# Antibody Fv designs against a Serratia marcescens ANR family transcriptional regulator

The target is an ANR family transcriptional regulator from Serratia marcescens.

Target sequence: MTTTNGVDKTAEALAAAMFAPGSSRERHRLLSTQAAQLERNGQYDAAMRTWMQAANQALYDVERHWCESRAQWCEQCLQRQG

Starting Fv, numbered sequentially along each chain: VH: EVQLVESGGGLMRPGGSLKLSCAASGFTFSDYAMSWVRQTPEKRLEWVAYINIGGGPKYYADTEKGRFTISRDNAKNTLYLQLSSLKIEDTAMYYCVRFKGLLNGIDYWGQGTSVTVSS VL: DIKMTQSPSSMYASLGERVTFTCKASQDIYGFLSWFQQRPGKSPKTLIYRASRLVDGVPSRFSGSGSGQDYSLTISSLEYEDMGVYFCLQTWDRPWTFGGGTKLELK

Co-folded model of the target and the binder:
């Protein structure tokens, strides 16, 4: 397991750097997780806004588009709660 | 086709009251949040008030707090704005607007009704 | 309150010219931005919602872009009917606020 540990530690170091506190990837991950939780709880106004904050931190177009799609869905749900 | 037709504007003295109406047609009125936006003589646009679909949450711009009341009658497809304690700076064209949502913004504007407040 | 600053306050441009309007927010508004056109003597008309989405029926020469605090509206080739005043609106945080507008006039 020594070689696997070496590779795992290198991969862990790269993942830790990618998700370091304050990084764009870490902010995106935290915001997306929070938005999903808010959405599951039916807190659609907060979820919509948090999804758009997550979209602003997305490094890739597909991630940004996904966040924007969830935000639009939350907006539709919010309107129905009224 | 979506139509929003405002009425009830006029010439008023300071301290007066006025009730604006907006007749909606061409869509299911009860499915949309609505708002009032005004345009001053200097052509600046100012959001005034918002009312949600069911008439529940209402929000007002700070300058209108306590003087204006937004309401709706979904059975009559009508949005209202009660203006009280009118000031000269309330002089504006008042627009009824349909809200598609906060993210998607205003999608239709009415024709406007003019309110002039002067001594 | 979020202040929306539009610049320039007015501009002159020729038919066929590419024209760009800017709108700056005093804080991040995360794409909660719309653009409106007001032709002389008319009520405003929505052109763009969600910063970059074109309203159905609006000519494809109009496009919107931006994120965070900085947003722009572009007319790729100016036409006579595009004369008027252009406004932006943020709906991120209440009170919702418009920019001061940019007046577009033909050279």
């Amino acid at each position: 397991m020594t070689t696997t540990n070496g590779v795992d530690k290198t991969a862990e170091a790269l993942a830790a750097a990618m998700f370091a506190p304050g990084s764009s990837r870490e902010r995106h991950r935290l915001l997306s997780t929070q938005a999903a939780q808010l959405e599951r709880n039916g807190q659609y106004d907060a979820a919509m806004r948090t999804w758009m904050q997550a979209a602003n931190q997305a490094l890739y177009d597909v991630e940004r588009h996904w966040c924007e799609s969830r935000a639009q869905w939350c907006e539709q749900c919010l309107q129905r709660q009224g | 086709e979506v139509q929003l037709v405002e009425s009830g504007g006029g010439l008023m003295r300071p301290g007066g009251s006025l009730k604006l109406s907006c007749a909606a047609s061409g869509f299911t009125f009860s499915d949309y949040a609505m708002s009032w936006v005004r345009q001053t003589p200097e052509k600046r646009l100012e959001w005034v008030a918002y009312i949600n679909i069911g008439g529940g949450p209402k929000y007002y711009a700070d300058t209108e707090k306590g003087r204006f009341t937004i309401s709706r009658d979904n059975a009559k497809n009508t949005l209202y704005l009660q203006l009280s304690s009118l000031k000269i700076e309330d002089t504006a064209m008042y627009y009824c607007v349909r809200f598609k949502g906060l993210l998607n913004g205003i999608d239709y504007w009415g024709q406007g009704t003019s309110v002039t407040v002067s001594s | 309150d979020i202040k929306m600053t539009q610049s320039p306050s007015s501009m002159y441009a020729s038919l066929g010219e590419r024209v760009t309007f800017t709108c700056k927010a005093s804080q991040d508004i995360y794409g909660f931005l719309s653009w409106f056109q007001q032709r002389p003597g008319k009520s405003p008309k929505t052109l763009i919602y969600r910063a970059s989405r074109l309203v159905d029926g609006v000519p494809s020469r109009f496009s919107g872009s931006g994120s965070g605090q900085d947003y722009s509206l572009t007319i790729s080739s100016l036409e006579y009917e595009d004369m008027g005043v252009y406004f932006c609106l943020q709906t991120w945080d209440r009170p919702w606020t418009f920019g001061g507008g940019t007046k577009l006039e033909l050279k």

All structures and binding effects described here are model predictions, and experiments could show something different.

## Design 1: VH L103F and VL Y30K

With VH L103F and VL Y30K, computed binding goes down sharply. In the starting design, VH Leu103 in CDR-H3 lies against target Met48, Met52, Ala71 and Glu75, and its backbone hydrogen-bonds to Glu75. VL Tyr30 in CDR-L1 covers target Gln53 and Asn56. The variant has no reliable pose, so its contacts are unknown. A rigid phenyl ring may fit poorly where leucine sits, and lysine lacks tyrosine's flat packing face.

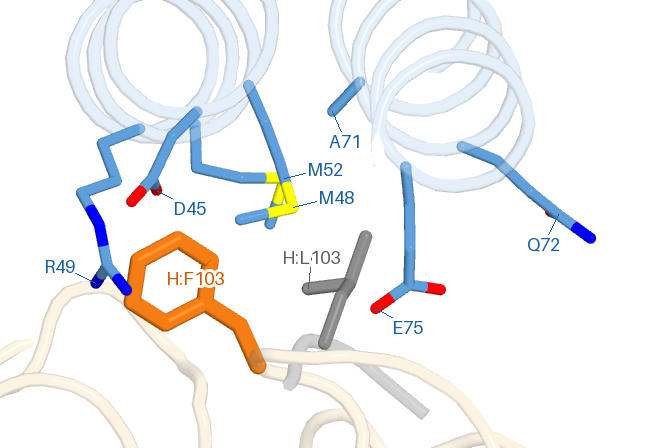
VH L103F is overlaid on the earlier pose near target Met48, Met52, Ala71 and Glu75, with the old side chain gray, the new one orange and target residues blue. These views use one predicted model apiece and draw its polar contacts as dashes; the description keeps to bonds found in a majority of the models.

## Design 2: VH K100N, VH L103E and VL R50Q

Combining VH K100N, VH L103E and VL R50Q is predicted to diminish binding greatly. Beforehand, the VH Lys100 backbone hydrogen-bonds to target Gln79, and VL Arg50 in CDR-L2 bonds to target Gln72. The model cannot place the variant with confidence. Glutamate at VH 103 would bring a negative charge beside the target's methionines and Glu75, a plausible but unisolated cause.

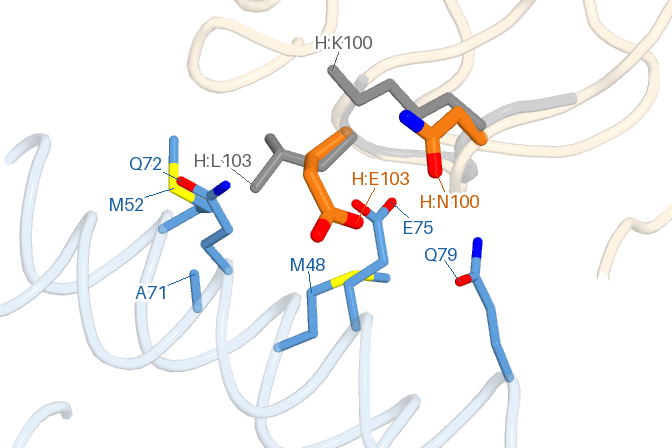
VH L103E and K100N are overlaid on the earlier pose near target Met48, Met52, Glu75 and Gln79.

## Design 3: VH N104S and VL T91R

The swaps VH N104S and VL T91R send computed binding far down. VH Asn104 only grazes target Gln72 and Glu75, and VL Thr91 in CDR-L3 only grazes target Arg49. Such faint contacts do not explain the loss, and no dependable pose emerges. A long, positive arginine might crowd the loops or repel Arg49.

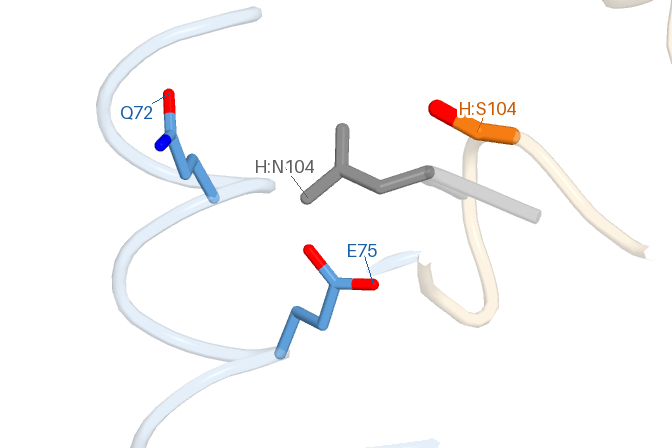
VH N104S is shown with target Gln72 and Glu75.

## Design 4: VH N52T, VL R50Q and VL W92E

Computed binding goes down with VH N52T, VL R50Q and VL W92E. VL Trp92 rests on target Arg49 and Gln53 and bonds to Arg49 through its backbone, whereas Glu92 makes only a hydrogen bond to Gln53. VL Gln50 gives up the bond to target Gln72 and just brushes Glu68. VH 52 stays marginal, shifting from target Gly82 to Gln79. The lost aromatic packing and hydrogen bonds probably outweigh the new polar contact.

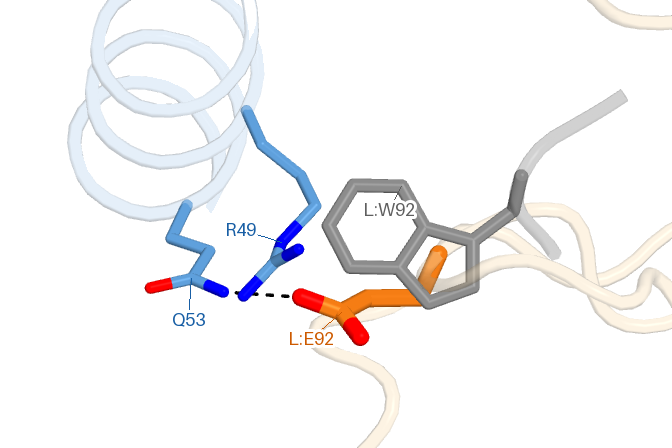
VL W92E is shown with target Arg49 and Gln53.

## Design 5: VL T91N

On its own, VL T91N is predicted to boost binding. Threonine makes a glancing contact with target Arg49, and asparagine has no persistent target contact, so direct interactions do not account for the gain. An effect on the shape of CDR-L3 or its neighbors is possible. The swap is carried forward in the new running best.

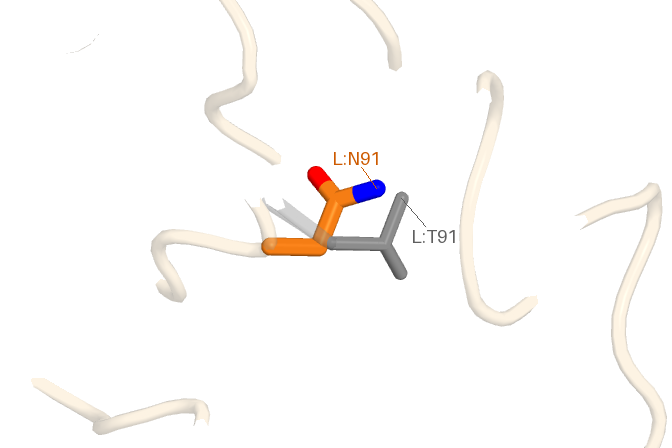
VL T91N is shown, with no target residue close enough to draw.

## Design 6: VH G54D and VH L103F

Adding VH G54D and VH L103F makes computed binding go down steeply. In the running best, VH Gly54 in CDR-H2 has no stable target contact, while VH Leu103 packs against target Met48, Met52, Ala71, Gln72 and Glu75. The variant's pose is too uncertain to read. Phenylalanine again accompanies a large loss, suggesting a snug site, although the aspartate could also contribute.

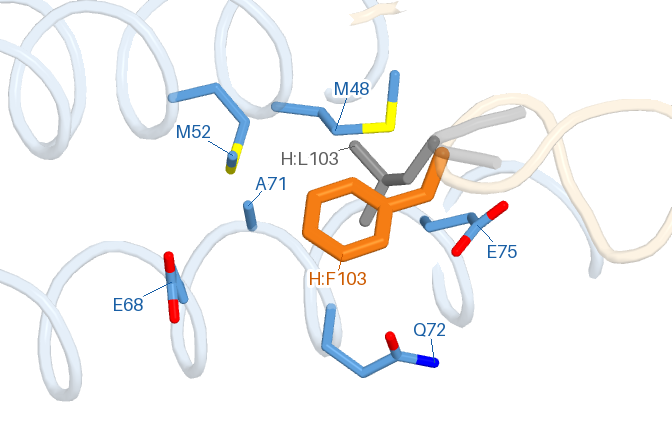
VH L103F is shown with target Met48, Met52, Ala71, Gln72 and Glu75.

## Design 7: VH G54A

VH G54A alone leaves computed binding about the same. Where glycine makes no lasting contact, alanine lightly touches target Gln79 and Gln81. There seems to be room for a methyl group, but it adds little here, and the swap is not kept.

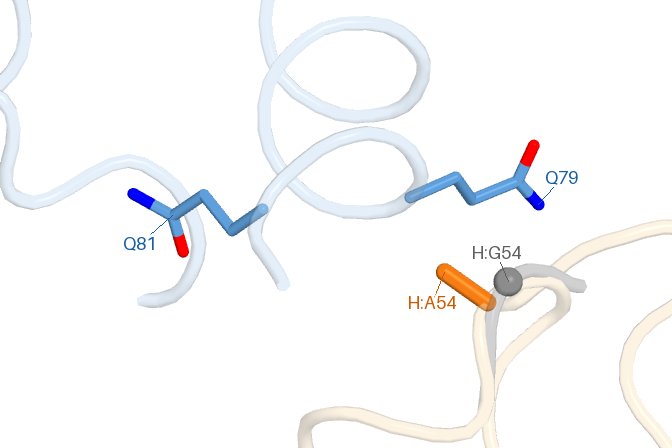
VH G54A is shown with target Gln79 and Gln81.

## Design 8: VH Y50K and VH L103R

For VH Y50K with VH L103R, computed binding goes down by a wide margin. VH Tyr50 in CDR-H2 has no steady hold on the target, whereas VH Leu103 is central to the interface. No trustworthy pose results. Arginine could in principle pair with target Glu75, but its long, charged side chain is probably a poor match for the surface around Met48 and Met52. Lysine might separately unsettle CDR-H2.

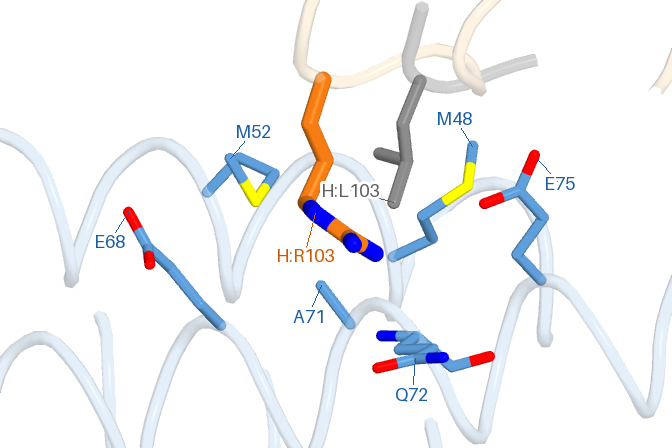
VH L103R is shown with target Met48, Met52, Glu68 and Glu75.

## Design 9: VH I53Q and VL R94N

Together, VH I53Q and VL R94N are predicted to leave binding essentially unchanged. VH Gln53 packs against target Gln79, as isoleucine does. VL Asn94 forfeits arginine's salt bridge with target Asp45, and VH Leu103 loses contact with target Ala71. In exchange, VH Tyr59 hydrogen-bonds to target Asp45, VL Phe32 reaches Met48, and the VL Asn91 backbone bonds to Arg49. These gains may offset the losses, and the running best stands.

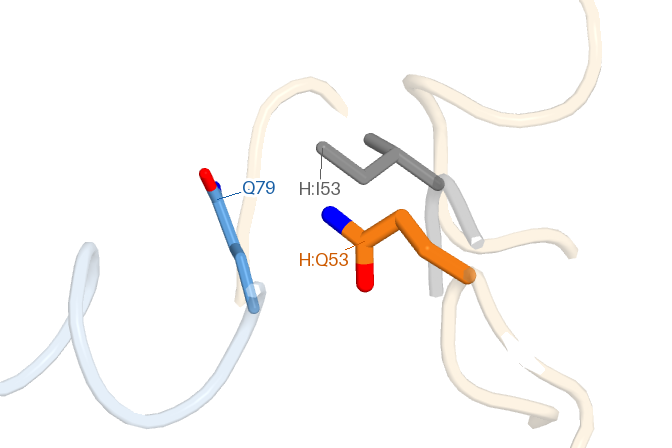
VH I53Q is shown with target Gln79.

## Design 10: VL F32K

The single swap VL F32K, in CDR-L1, is predicted to diminish binding. Lysine still lies against target Met52, as phenylalanine does, but VH Leu103 loses both its packing and its backbone hydrogen bond with target Glu75. The ring, a natural partner for methionine, may therefore also help hold CDR-H3 in place in a way that a flexible, charged chain cannot.

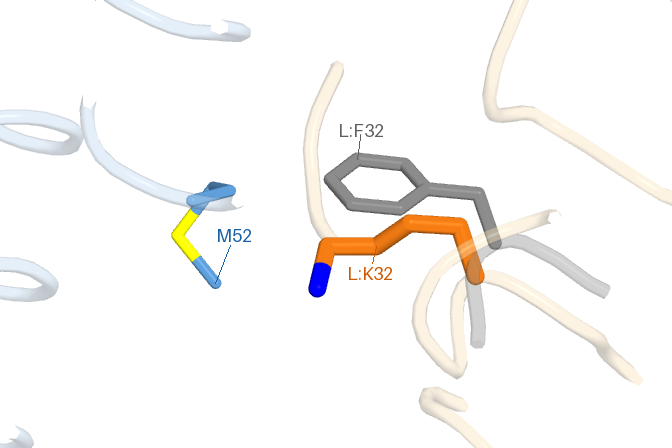
VL F32K is shown with target Met52.

## Design 11: VH I53V, VL D93L and VL R94T

When VH I53V, VL D93L and VL R94T are combined, computed binding goes down. VH Val53 keeps the packing on target Gln79 and adds Gly82. VL 93 loses a faint contact with target Arg49, and VL 94 loses the salt bridge to Asp45. Meanwhile VL Phe32 gains packing on target Met48 and Arg49, and the VL Asn91 backbone bonds to Arg49. Design 9 loses the same salt bridge at no net cost, so that alone is an incomplete explanation. Here, VH Tyr59 gains no replacement bond to Asp45, which may matter.

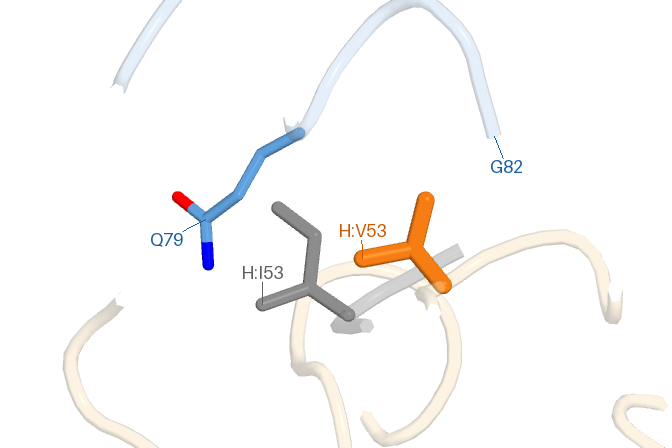
VH I53V is shown with target Gln79 and Gly82.

## Design 12: VH N52T, VH G101H and VL R94D

A large drop in computed binding follows VH N52T, VH G101H and VL R94D. In the running best, VH Asn52 packs on target Gln79, VH Gly101 skims Glu75, and VL Arg94 pairs with Asp45. The variant cannot be positioned reliably. Aspartate could turn that attraction into repulsion, and histidine could crowd CDR-H3 where it meets the target helix.

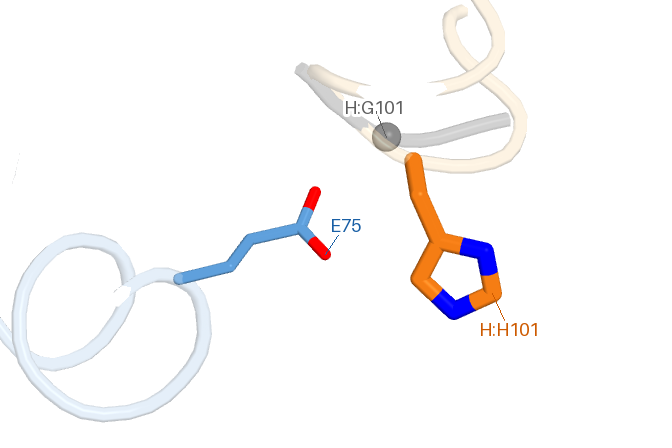
VH G101H is overlaid on the earlier pose beside target Glu75.

## Design 13: VH N52L, VH G56S and VH L102P

The trio VH N52L, VH G56S and VH L102P is predicted to diminish binding strongly. VH Leu102 packs on target Met48 and Leu78 and bonds to Glu75 through its backbone. Pro102 touches Met48 and Glu75 but loses that bond, consistent with proline having no backbone NH. VH Leu103 also loses its bond and packing with Glu75.

Other contacts grow. VH Leu52 extends from target Gln79 to Glu75 and Leu78, VH Ser56 firms up a light contact with Gly82, and VH Pro57 reaches Leu78. The backbones of VH Gly54 and VL Tyr30 bond to target Gln79 and Asn56, respectively. These additions apparently cannot replace the grip on Glu75.

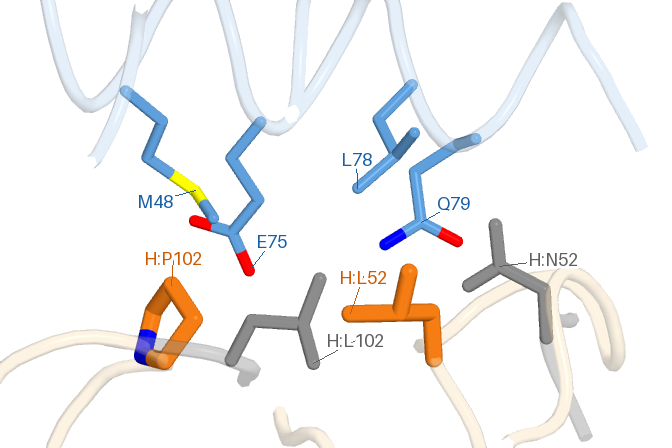
VH L102P and N52L are shown with target Met48, Glu75, Leu78 and Gln79.

## Design 14: VH L103F, VL R50L and VL D93E

Computed binding goes down heavily with VH L103F, VL R50L and VL D93E. The VL positions are peripheral in the running best, with Arg50 grazing target Met52 and Glu68, and Asp93 grazing Arg49. The model finds no convincing pose. Replacing the closely packed VH Leu103 is the likeliest cause, since phenylalanine there accompanies large losses with different partner swaps.

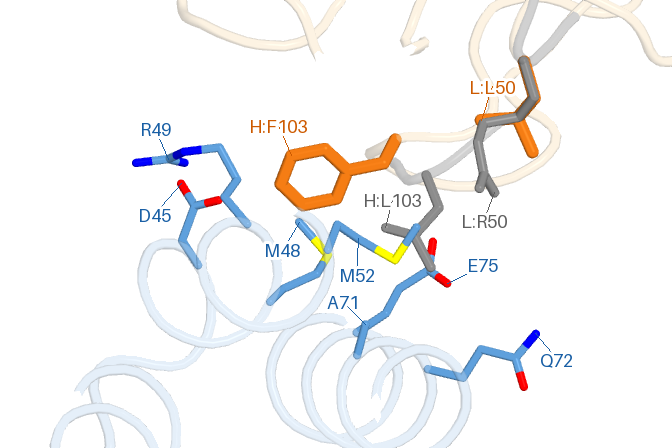
VH L103F and VL R50L are overlaid on the earlier pose near target Met48, Met52, Gln72 and Glu75.

## Design 15: VL Y30D and VL W92F

Pairing VL Y30D with VL W92F is predicted to diminish binding severely. VL Tyr30 hydrogen-bonds to target Gln53 and packs on Gln53 and Asn56, while VL Trp92 covers Arg49 and Gln53. The new contacts are unknown because the pose is uncertain. Both swaps shrink side chains that lie along this helix, probably leaving too little aromatic surface against it.

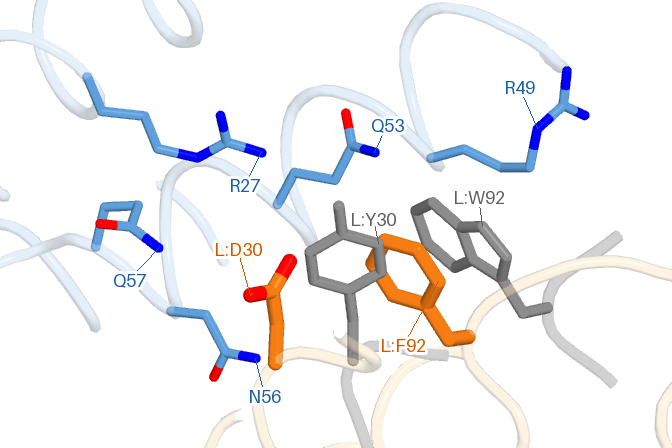
VL Y30D and W92F are shown with target Arg49, Gln53 and Asn56.

## Design 16: VH G56S, VH P57A and VL F32W

With VH G56S, VH P57A and VL F32W, computed binding again goes far down. VH Gly56 brushes target Gln81 and Gly82, VH Pro57 packs on Gln81, and VL Phe32 packs on Met52. No credible pose is obtained. Tryptophan may be too bulky beside Met52, or the VH swaps may reshape the CDR-H2 turn.

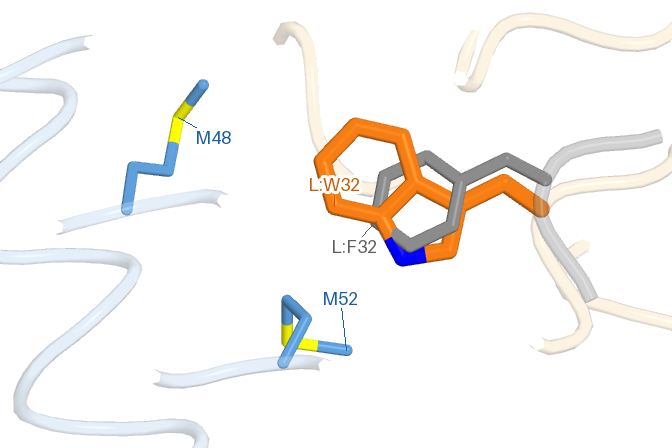
VL F32W is shown with target Met48 and Met52.

## Design 17: VH Y50W and VH P57V

VH Y50W and VH P57V together are predicted to boost binding greatly. Unlike tyrosine, VH Trp50 reaches target Leu78. VH Val57 retains proline's contact with target Gln81 and also packs on Leu78. In addition, VH Asn52 gains hydrogen bonds to the backbone of target Gln79 and Gln81, and VH Ile53 forms a backbone-to-backbone bond with Gln79.

Nonpolar cover for Leu78 seems to seat CDR-H2 against the end of the target's last helix, where backbone groups are free to bond. Neither swap can be credited separately, and both enter the running best.

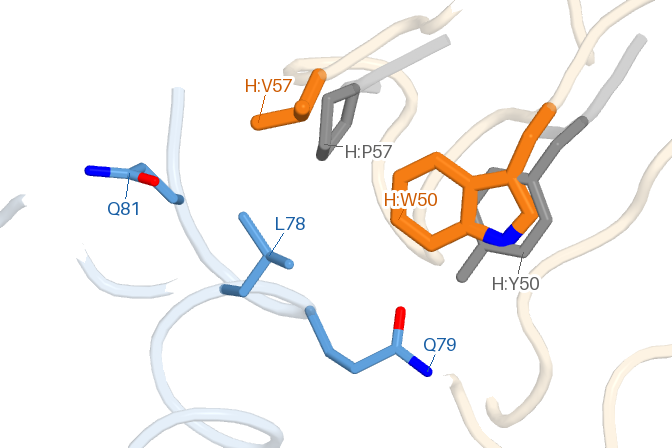
VH P57V and Y50W are shown with target Leu78, Gln79 and Gln81.

## Design 18: VH G54A, VH F99W and VL A51T

Computed binding goes up with VH G54A, VH F99W and VL A51T. VH Gly54 only skims target Gln79, whereas Ala54 forms a backbone-to-backbone bond with it and packs on Arg80. The VH Ile53 backbone stays bonded to target Gln79, though no longer to its backbone, and VH Leu102 loses contact with Leu78. VH 99 and VL 51 make no steady target contact before or after.

G54A is neutral in Design 7, so it may help only once CDR-H2 is seated more closely, or the other swaps may act indirectly. All three are kept.

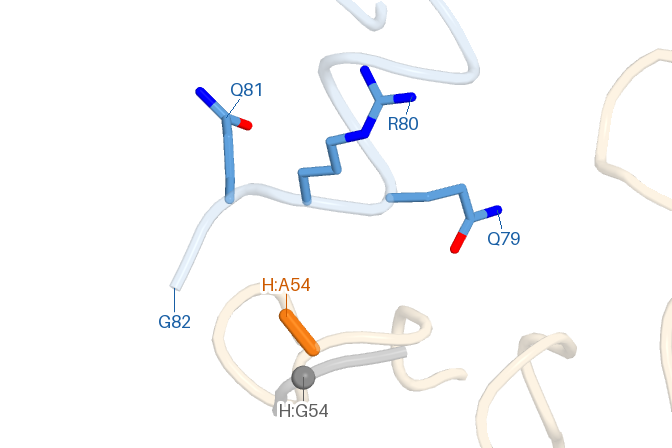
VH G54A is shown with target Gln79, Arg80, Gln81 and Gly82.

## Final design and target preferences

Design 18 is the best overall, with a confidently modelled interface and predicted binding far above the start. It carries VH Y50W, G54A, P57V and F99W, with VL A51T and T91N.

Final Fv: VH: EVQLVESGGGLMRPGGSLKLSCAASGFTFSDYAMSWVRQTPEKRLEWVAWINIAGGVKYYADTEKGRFTISRDNAKNTLYLQLSSLKIEDTAMYYCVRWKGLLNGIDYWGQGTSVTVSS VL: DIKMTQSPSSMYASLGERVTFTCKASQDIYGFLSWFQQRPGKSPKTLIYRTSRLVDGVPSRFSGSGSGQDYSLTISSLEYEDMGVYFCLQNWDRPWTFGGGTKLELK

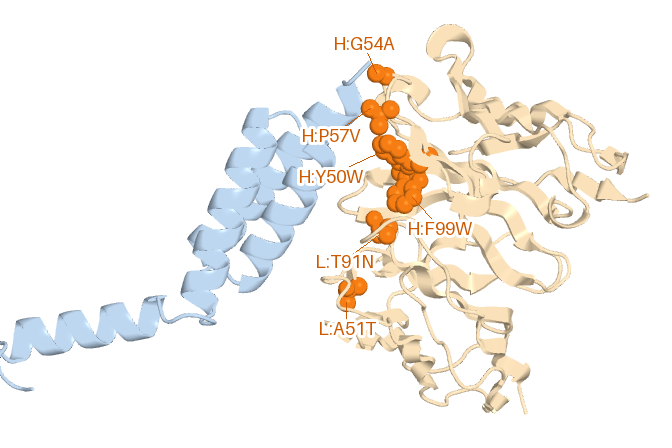
The final complex is shown with the target pale blue, the binder pale orange and side chains that differ from the start as orange spheres.

At the center of the site, the predictions favor leucines at VH 102 and 103 against target Met48, with Leu103 also covering Met52 and Ala71 and both backbones bonding to Glu75. They favor aromatics alongside: VL Phe32 on target Met52, VL Tyr30 on Gln53 and Asn56, and VL Trp92 on Arg49 and Gln53. Asparagine is preferred to threonine at VL 91, for reasons the contacts leave open.

At the target's C-terminal end, the predictions favor nonpolar VH Trp50 and Val57 around Leu78, with VH Asn52 and the backbone of VH 53 and 54 hydrogen-bonding to the stretch from Leu78 to Gln81. Target Asp45 is met by VL Arg94 and VH Tyr59, although the salt bridge appears replaceable.

The predictions disfavor lysine at VL 32. On the less direct evidence of combined swaps, they also argue against aromatic or charged residues at VH 103, proline at VH 102, tryptophan at VL 32, smaller or charged replacements at VL 30 and 92, and an acidic residue facing target Asp45.